# Substitutions in a nanobody against a Fusobacterium DUF3850 protein

The target is a DUF3850 domain-containing protein from Fusobacterium, possibly just one domain of it.

Target sequence: MKQVITFKSNPDYYEKEKLGLKCNTVRVFELCDDREYILRDIMSEEIKKEDVVLKIENNETGETFERMISDLTFFATNGVEIYVISWIHKDEVV

Starting nanobody, 114 residues: QVQLQESGGGLVQAGGSLRLSCAASGSDLAGYSMGWYRQAPGKQREFVAISRGGKTNYAGSVKGRFTISRDNAKNTVYLQMNSLEPEDTAVYYCNVAYETGLYWGQGTQVTVSA

Folding the sequences together gives this model.
Amino acid sequence: MKQVITFKSNPDYYEKEKLGLKCNTVRVFELCDDREYILRDIMSEEIKKEDVVLKIENNETGETFERMISDLTFFATNGVEIYVISWIHKDEVV
Amino acid sequence: QVQLQESGGGLVQAGGSLRLSCAASGSDLAGYSMGWYRQAPGKQREFVAISRGGKTNYAGSVKGRFTISRDNAKNTVYLQMNSLEPEDTAVYYCNVAYETGLYWGQGTQVTVSA
Repeated sequence: MKQVITFKSNPDYYEKEKLGLKCNTVRVFELCDDREYILRDIMSEEIKKEDVVLKIENNETGETFERMISDLTFFATNGVEIYVISWIHKDEVV
Repeated sequence: QVQLQESGGGLVQAGGSLRLSCAASGSDLAGYSMGWYRQAPGKQREFVAISRGGKTNYAGSVKGRFTISRDNAKNTVYLQMNSLEPEDTAVYYCNVAYETGLYWGQGTQVTVSA
């Protein structure tokens, strides 16, 4: 069963992301964000990253595209918890 | 390397209470997420409670019955479990986010008899 997590991007970032010029998103979550719990489950190997679909949404137009997670990096520094979610551009999906 | 040790588990009758503790060593965890998960026999590990930045969140099934708290001076997080039900029977795991990873304790068994 695939889970979908959606990240909104401003139009400039959305276009770069769609075109493959930017293949990641960097997020800090407010508490109670279900997307963070899904990412933590990937980090803990409770679910596989292949079972999660990233949906990227243009926050002005509502246009979307989907990608597979290629990498998930986590940084907890004093006071901040940062997630770097990376994907392979559409043309590199095996 | 962060080390986590849970304690406070045991056998209790339905309607009873338990207080779990998780002492962390190896690093000061003030300001980092600390929380509790549980795993019942034959089920996936599930979220119970988290404390981060002075805020808390709970799974819907325990909200109103369980309270997470922390004592940063002791590098310790607690889970007060009230009005326990047989469905709360599980191994309870402490979790902390620190530097580039998530750290887990060994778990403490909580058994709630009817």

The target's site spans a loop around Leu31, a helix bearing Glu36, Tyr37, Arg40 and Met43, and the strands and turn from Phe74 to Glu81. Numbering is sequential along each chain, not by an antibody scheme.

Every structure and binding effect here is computed, not measured. Each variant is built on and compared with the incumbent, the best design so far.

## 1. Y58E and E99G

Q: The binder's Tyr58 (CDR2) has no steady target contact, while its Glu99 (CDR3) hydrogen-bonds backbone to backbone with target Ala76. What do Y58E and E99G do together?

A: They are predicted to stabilize the complex, and the variant becomes the incumbent. Glu58 makes no steady contact, and Gly99 keeps the backbone bond. Binder Gln44 and Asn57 gain hydrogen bonds to the backbones of target Glu46 and Leu31, respectively. Neither substitution can be credited alone.

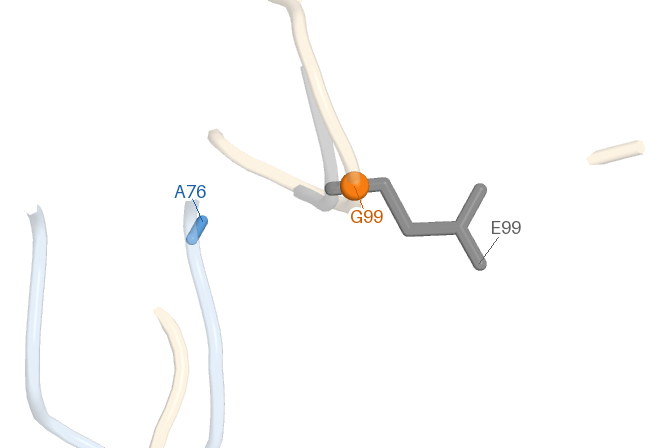
E99G beside target Ala76, with the old side chain gray, the new one orange and target residues blue. The close-ups each come from a single predicted structure, whose polar contacts are dashed; the text follows the consensus of the predictions, so the two can differ.

## 2. G101Q

Q: Binder Gly101 in CDR3 grazes target Phe74. How does G101Q fare?

A: No real change is predicted, so the incumbent stays. Glutamine also only grazes Phe74. Binder Leu102 gains packing against that ring, while Thr100 loses its contact with target Phe75.

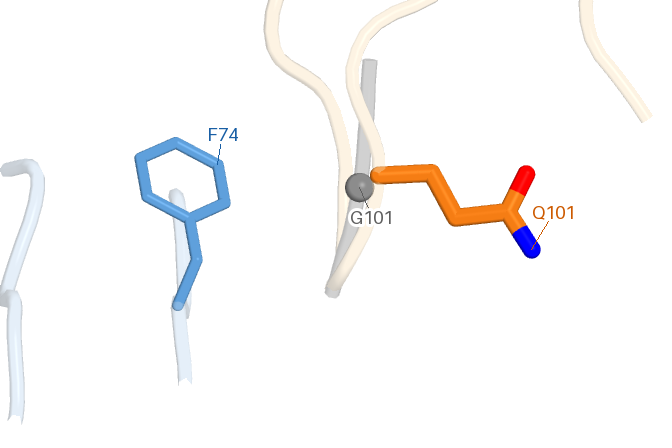
G101Q beside target Phe74.

## 3. R52Y

Q: Binder Arg52 in CDR2 forms salt bridges with target Glu36 and Glu81, hydrogen-bonds to the Phe29 backbone and packs against Leu31 and Glu81, close to the like-charged Arg40. What follows from R52Y?

A: A large predicted loss, with no reliable binding geometry. Tyrosine can pack and hydrogen-bond, but probably cannot replace a positive charge between the glutamates.

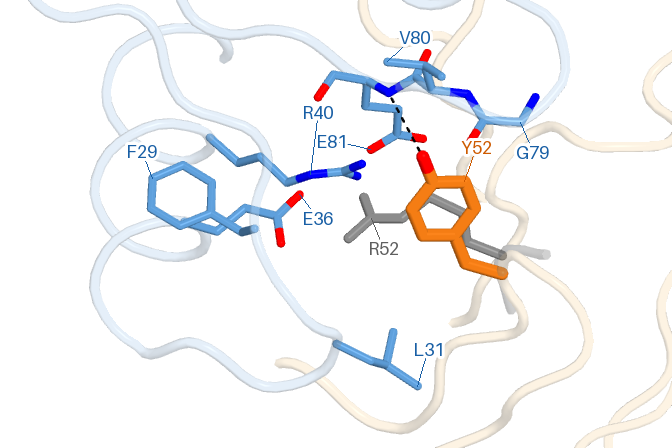
R52Y with target Phe29, Leu31, Glu36, Arg40 and Glu81.

## 4. R52L

Q: What if R52L puts an aliphatic side chain where that arginine meets the target's glutamates?

A: It is predicted to destabilize the complex. Leucine packs against target Leu31 and Gly79 but makes none of arginine's polar contacts, and the salt bridge from binder Lys55 to target Glu30 is among the losses elsewhere. Packing alone seems insufficient here.

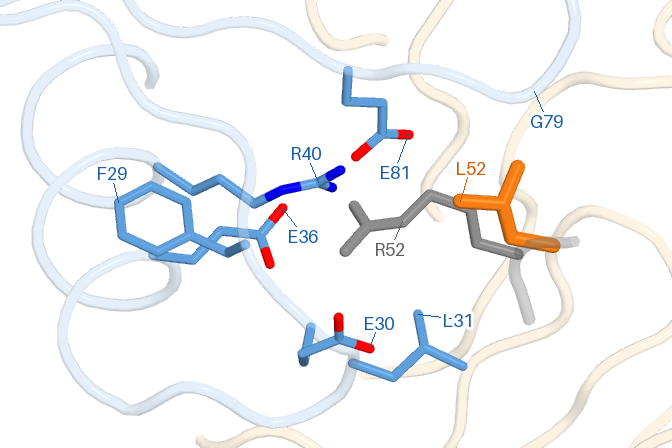
R52L with target Leu31, Glu36, Gly79 and Glu81.

## 5. R52D

Q: R52D reverses the binder's charge beside target Glu36, Glu81 and Arg40. What is the effect?

A: The predicted loss is large, and the model cannot place the binder with confidence. Repulsion from the glutamates likely outweighs any attraction to Arg40.

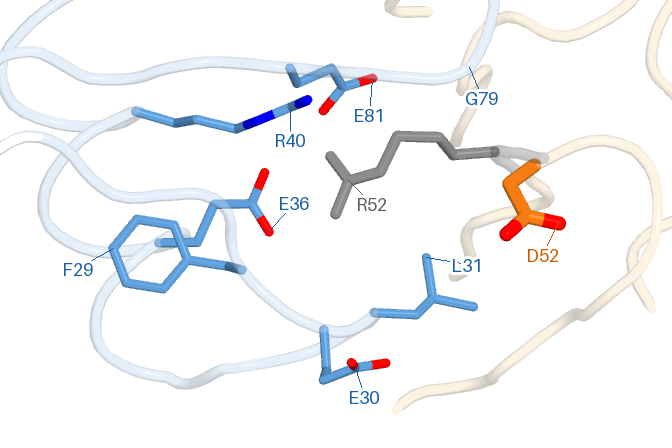
R52D with target Glu36, Arg40 and Glu81.

## 6. L102V

Q: Binder Leu102 in CDR3 rests against Arg40 and Met43 on the target's helix. What does L102V do?

A: It is predicted to destabilize the complex severely, leaving no dependable pose. Valine is also hydrophobic, but is shorter and branches next to the backbone, so it may not reach the helix.

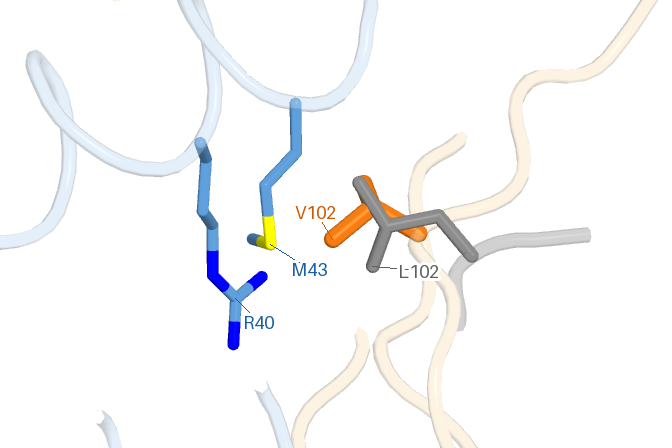
L102V with target Arg40 and Met43.

## 7. Y98I

Q: Binder Tyr98 in CDR3 brushes target Ala76. How does Y98I compare?

A: It is predicted to be neutral and is not kept. Isoleucine brushes target Phe74 and Ala76, while hydrogen bonds from binder Gly31 to target Gly79 and binder Asn95 to target Arg40 disappear. The tyrosine ring itself appears to contribute little.

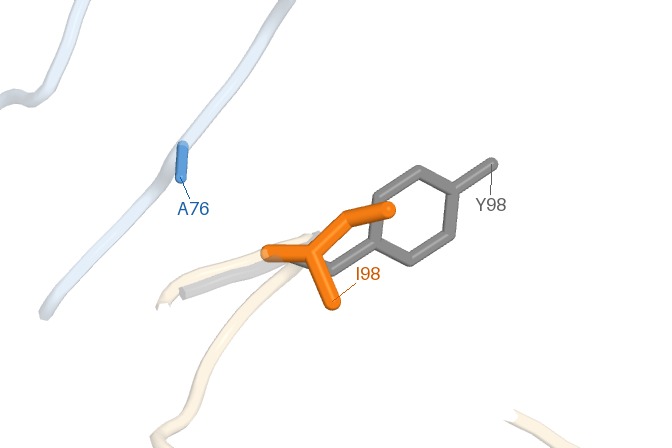
Y98I beside target Ala76.

## 8. G99Q

Q: Binder Gly99 pairs its backbone with target Ala76. What happens with G99Q?

A: The result is a predicted loss. The backbone bond survives, but binder Lys55 loses its salt bridge with target Glu30, and binder Asn57 its hydrogen bond to target Tyr37. Glycine may allow a loop shape that seats the whole binder better.

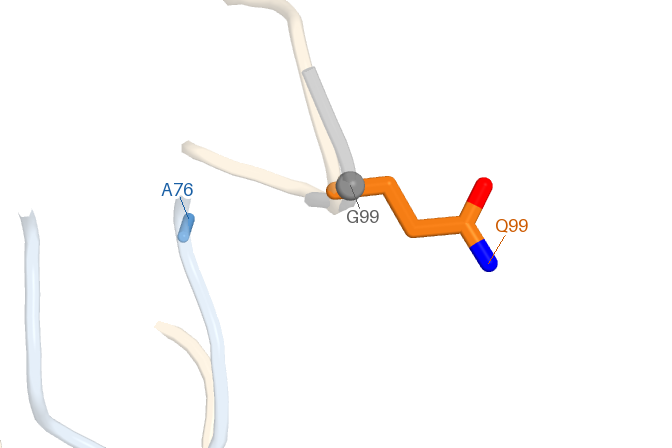
G99Q beside target Ala76.

## 9. A97R and G99Y

Q: In the binder's CDR3, Ala97 packs against target Phe74 and Gly99 bonds to Ala76. What comes of A97R with G99Y?

A: The pair brings a large predicted loss and no trustworthy pose. Bulky side chains may crowd the target's strand, and arginine might be repelled by its Arg40, but the effects cannot be separated.

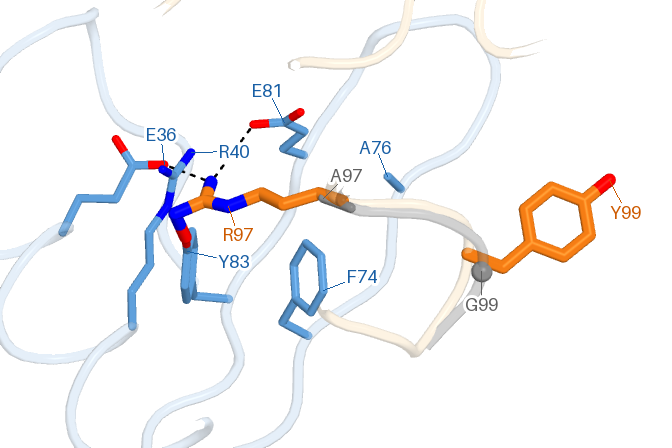
A97R and G99Y with target Arg40, Phe74 and Ala76.

## 10. S33K

Q: Binder Ser33 in CDR1 hydrogen-bonds to target Arg40 and Glu81. What does a positive charge, S33K, do here?

A: It is predicted to destabilize the complex greatly. Lysine forms salt bridges with target Glu36 and Glu81, but sits near Arg40 without serine's hydrogen bond to it. Binder Tyr32 also loses its packing against target Ala76. With binder Arg52 already serving those glutamates, another long cation probably crowds the site.

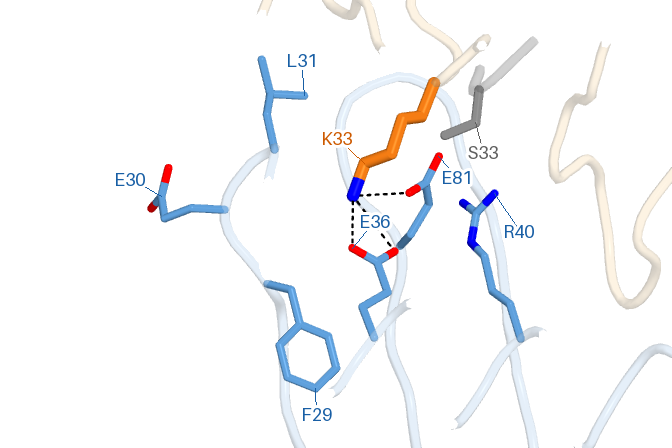
S33K with target Glu36, Arg40 and Glu81.

## 11. T100P

Q: Binder Thr100 in CDR3 lies against target Phe75. What is the effect of T100P?

A: A predicted gain, making this variant the incumbent. Proline packs against the same ring, so the contacts do not explain the difference. Its restricted backbone may hold the loop in a suitable shape.

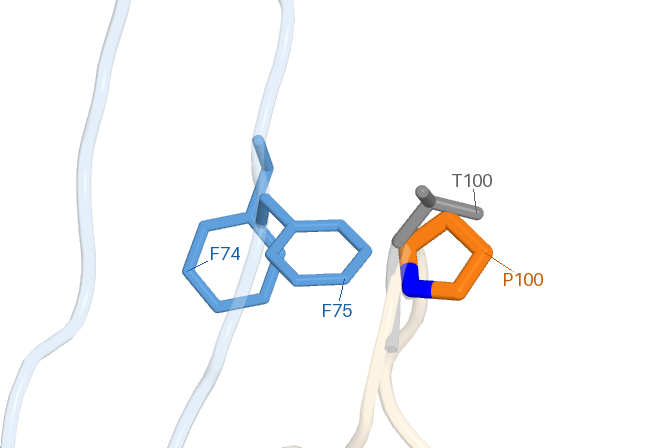
T100P with target Phe74 and Phe75.

## 12. R52V and N57F

Q: Binder Arg52 bridges the target's glutamates, while Asn57 in CDR2 hydrogen-bonds to target Tyr37 and the Leu31 backbone. How do R52V and N57F fare together?

A: They give a large predicted loss, with the binder's placement uncertain. Removing arginine could account for it, given the earlier variants, so little can be said about Phe57.

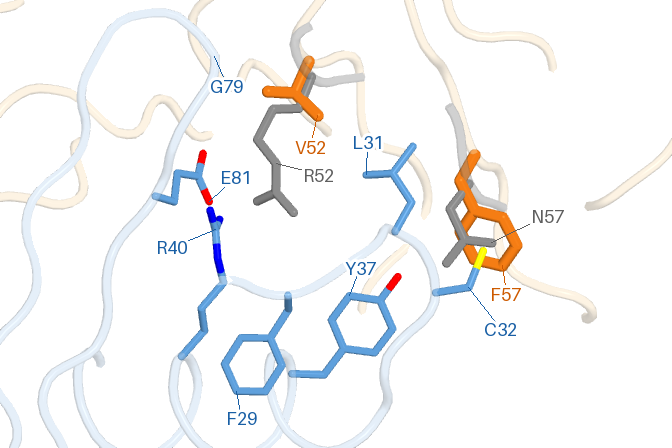
R52V and N57F with target Leu31, Tyr37 and Glu81.

## 13. N95L and Y98N

Q: In the binder's CDR3, Asn95 hydrogen-bonds to target Arg40 and Tyr98 skims Ala76. What do N95L and Y98N do?

A: They are predicted to destabilize the complex sharply, and no convincing pose emerges. Leucine's side chain cannot accept a hydrogen bond from Arg40, a plausible cause, though Y98N may contribute.

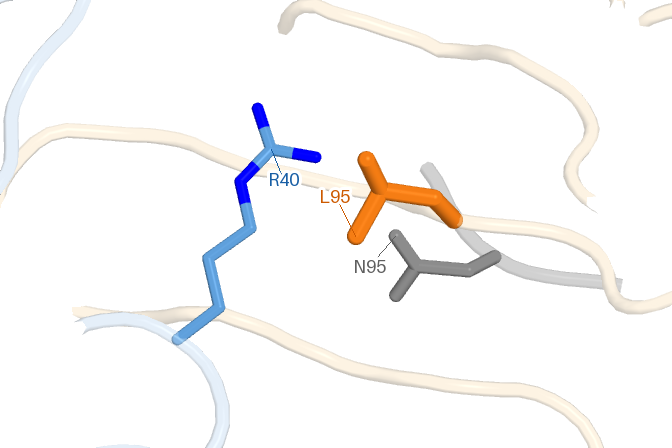
N95L beside target Arg40.

## 14. G101T

Q: Binder Gly101 still lies at the edge of target Phe74. What does G101T bring?

A: It is predicted to stabilize the complex and joins the incumbent. Threonine hardly contacts Phe74, but the backbone of binder Ala30 gains a hydrogen bond to target Asn78. The benefit may be indirect, through loop shape.

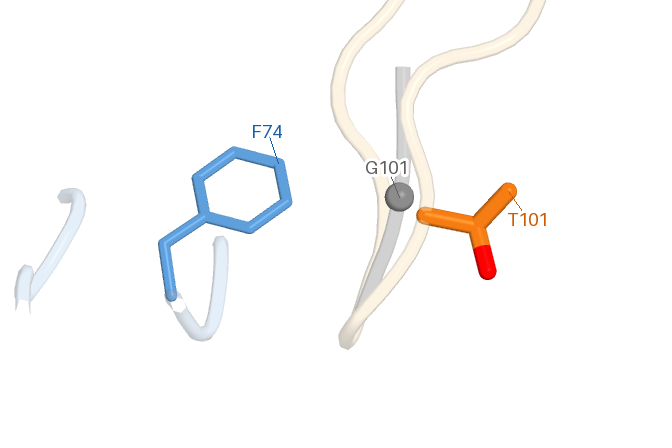
G101T beside target Phe74.

## 15. N57Y and N95Q

Q: Binder Asn57 hydrogen-bonds to target Leu31 and Tyr37, and binder Asn95 to target Arg40. What follows from N57Y with N95Q?

A: Predicted stability is about the same, and the incumbent stands. Tyr57 trades hydrogen bonds for packing against target Leu31, Cys32 and Tyr37, while Gln95 keeps the bond to Arg40. Both may be tolerated, or their effects may cancel.

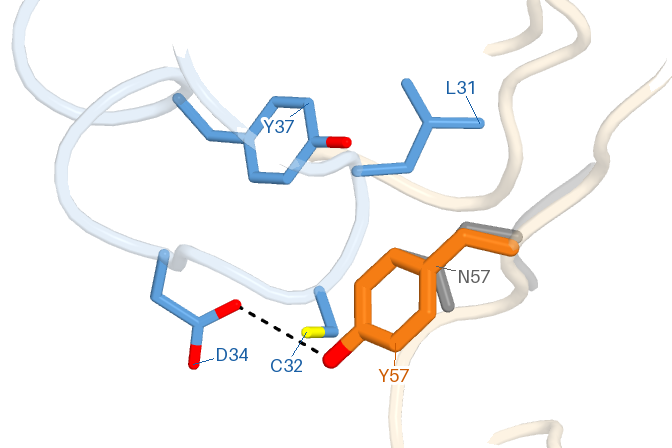
N57Y with target Leu31, Cys32 and Tyr37.

## 16. R52Y and G99A

Q: Binder Arg52 pairs with target Glu36 and Glu81, and binder Gly99 with the Ala76 backbone. How does the current incumbent respond to R52Y with G99A?

A: With a large predicted loss and no well-defined pose. R52Y alone did much the same earlier, so alanine's effect remains unknown.

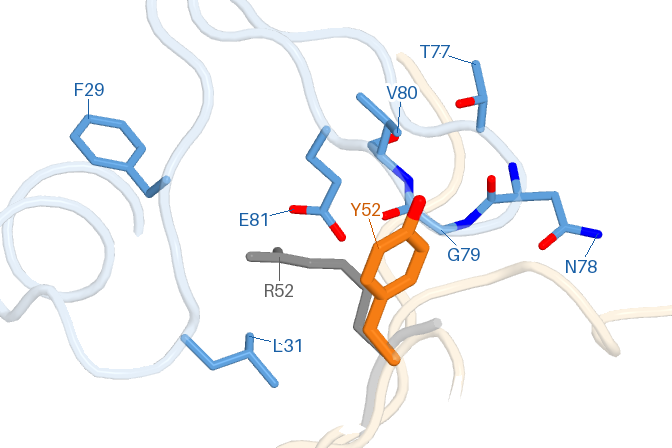
R52Y, laid onto the incumbent's pose, with target Phe29, Leu31 and Glu81.

## 17. T101F

Q: Binder Thr101 makes only glancing contact with target Phe74. What does T101F change?

A: Its predicted effect is negligible, and threonine stays. The new ring makes the same glancing contact. Direct contacts do not explain why threonine improves on glycine and phenylalanine matches threonine, while glutamine earlier only matched glycine.

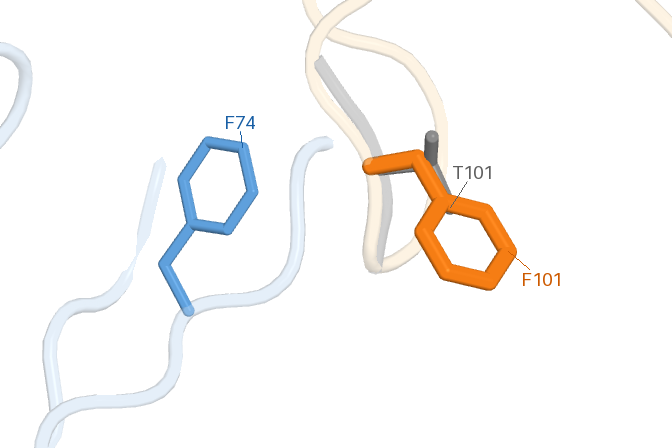
T101F beside target Phe74.

## 18. L102F

Q: Binder Leu102 now packs against target Met43 and Phe74. How does L102F compare?

A: There is neither a predicted gain nor a loss, so leucine remains. Phenylalanine keeps those contacts and also reaches target Arg40. Set beside valine, this suggests that the position needs at least leucine's reach.

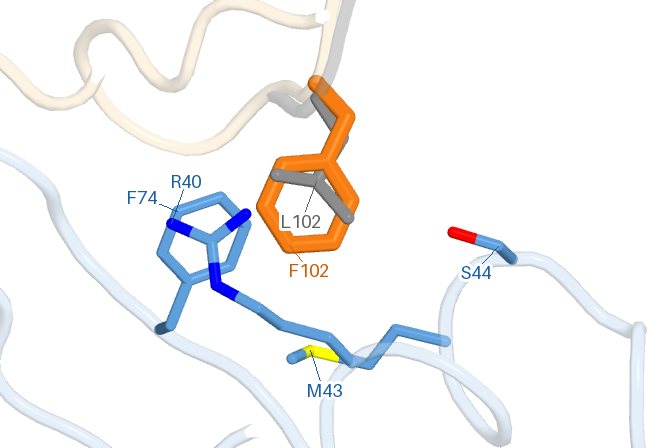
L102F with target Arg40, Met43 and Phe74.

## 19. N57I

Q: Binder Asn57 packs against target Leu31 and hydrogen-bonds to its backbone and to Tyr37. What does N57I do?

A: It is predicted to destabilize the complex substantially. Isoleucine packs against target Leu31 and Cys32 but loses the hydrogen bonds. Binder Ile50 also loses contact with target Tyr37, and binder Lys55 with target Glu30. Asparagine and tyrosine both engage Tyr37, and isoleucine's failure to do so may be the cause.

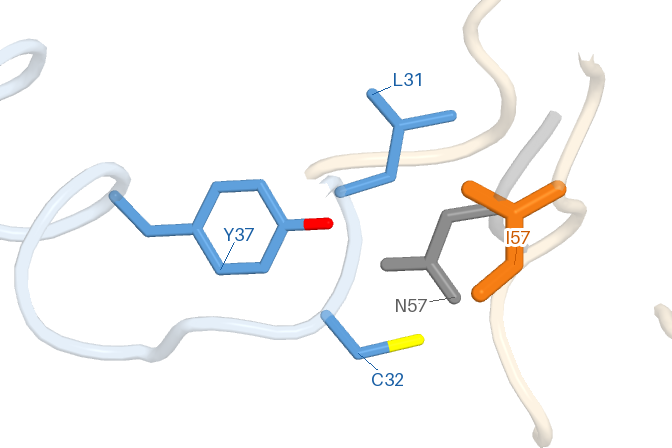
N57I with target Leu31, Cys32 and Tyr37.

## What this target wants

The best design is variant 14, carrying Y58E, E99G, T100P and G101T. It shows a large predicted gain over the start, and its interface is modelled with confidence.

Final sequence: QVQLQESGGGLVQAGGSLRLSCAASGSDLAGYSMGWYRQAPGKQREFVAISRGGKTNEAGSVKGRFTISRDNAKNTVYLQMNSLEPEDTAVYYCNVAYGPTLYWGQGTQVTVSA

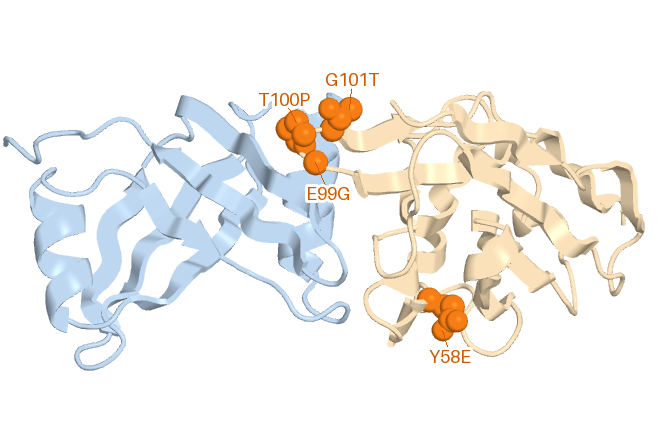
The final complex, with the target pale blue, the binder pale orange and side chains that differ from the start as orange spheres.

The predictions favor arginine at binder position 52, facing target Glu36 and Glu81, with a small polar serine at 33. Position 57 appears to need a side chain that engages target Tyr37, and position 95 an amide for target Arg40. Leucine or phenylalanine suits position 102, against target Met43 and Phe74.

Along the target's Phe74 to Ala76 strand, the predictions favor Gly99, Pro100 and threonine or phenylalanine at 101 in the binder, perhaps more for loop shape than for added contact. They disfavor replacing Arg52, and placing lysine at 33, isoleucine at 57, glutamine at 99 or valine at 102.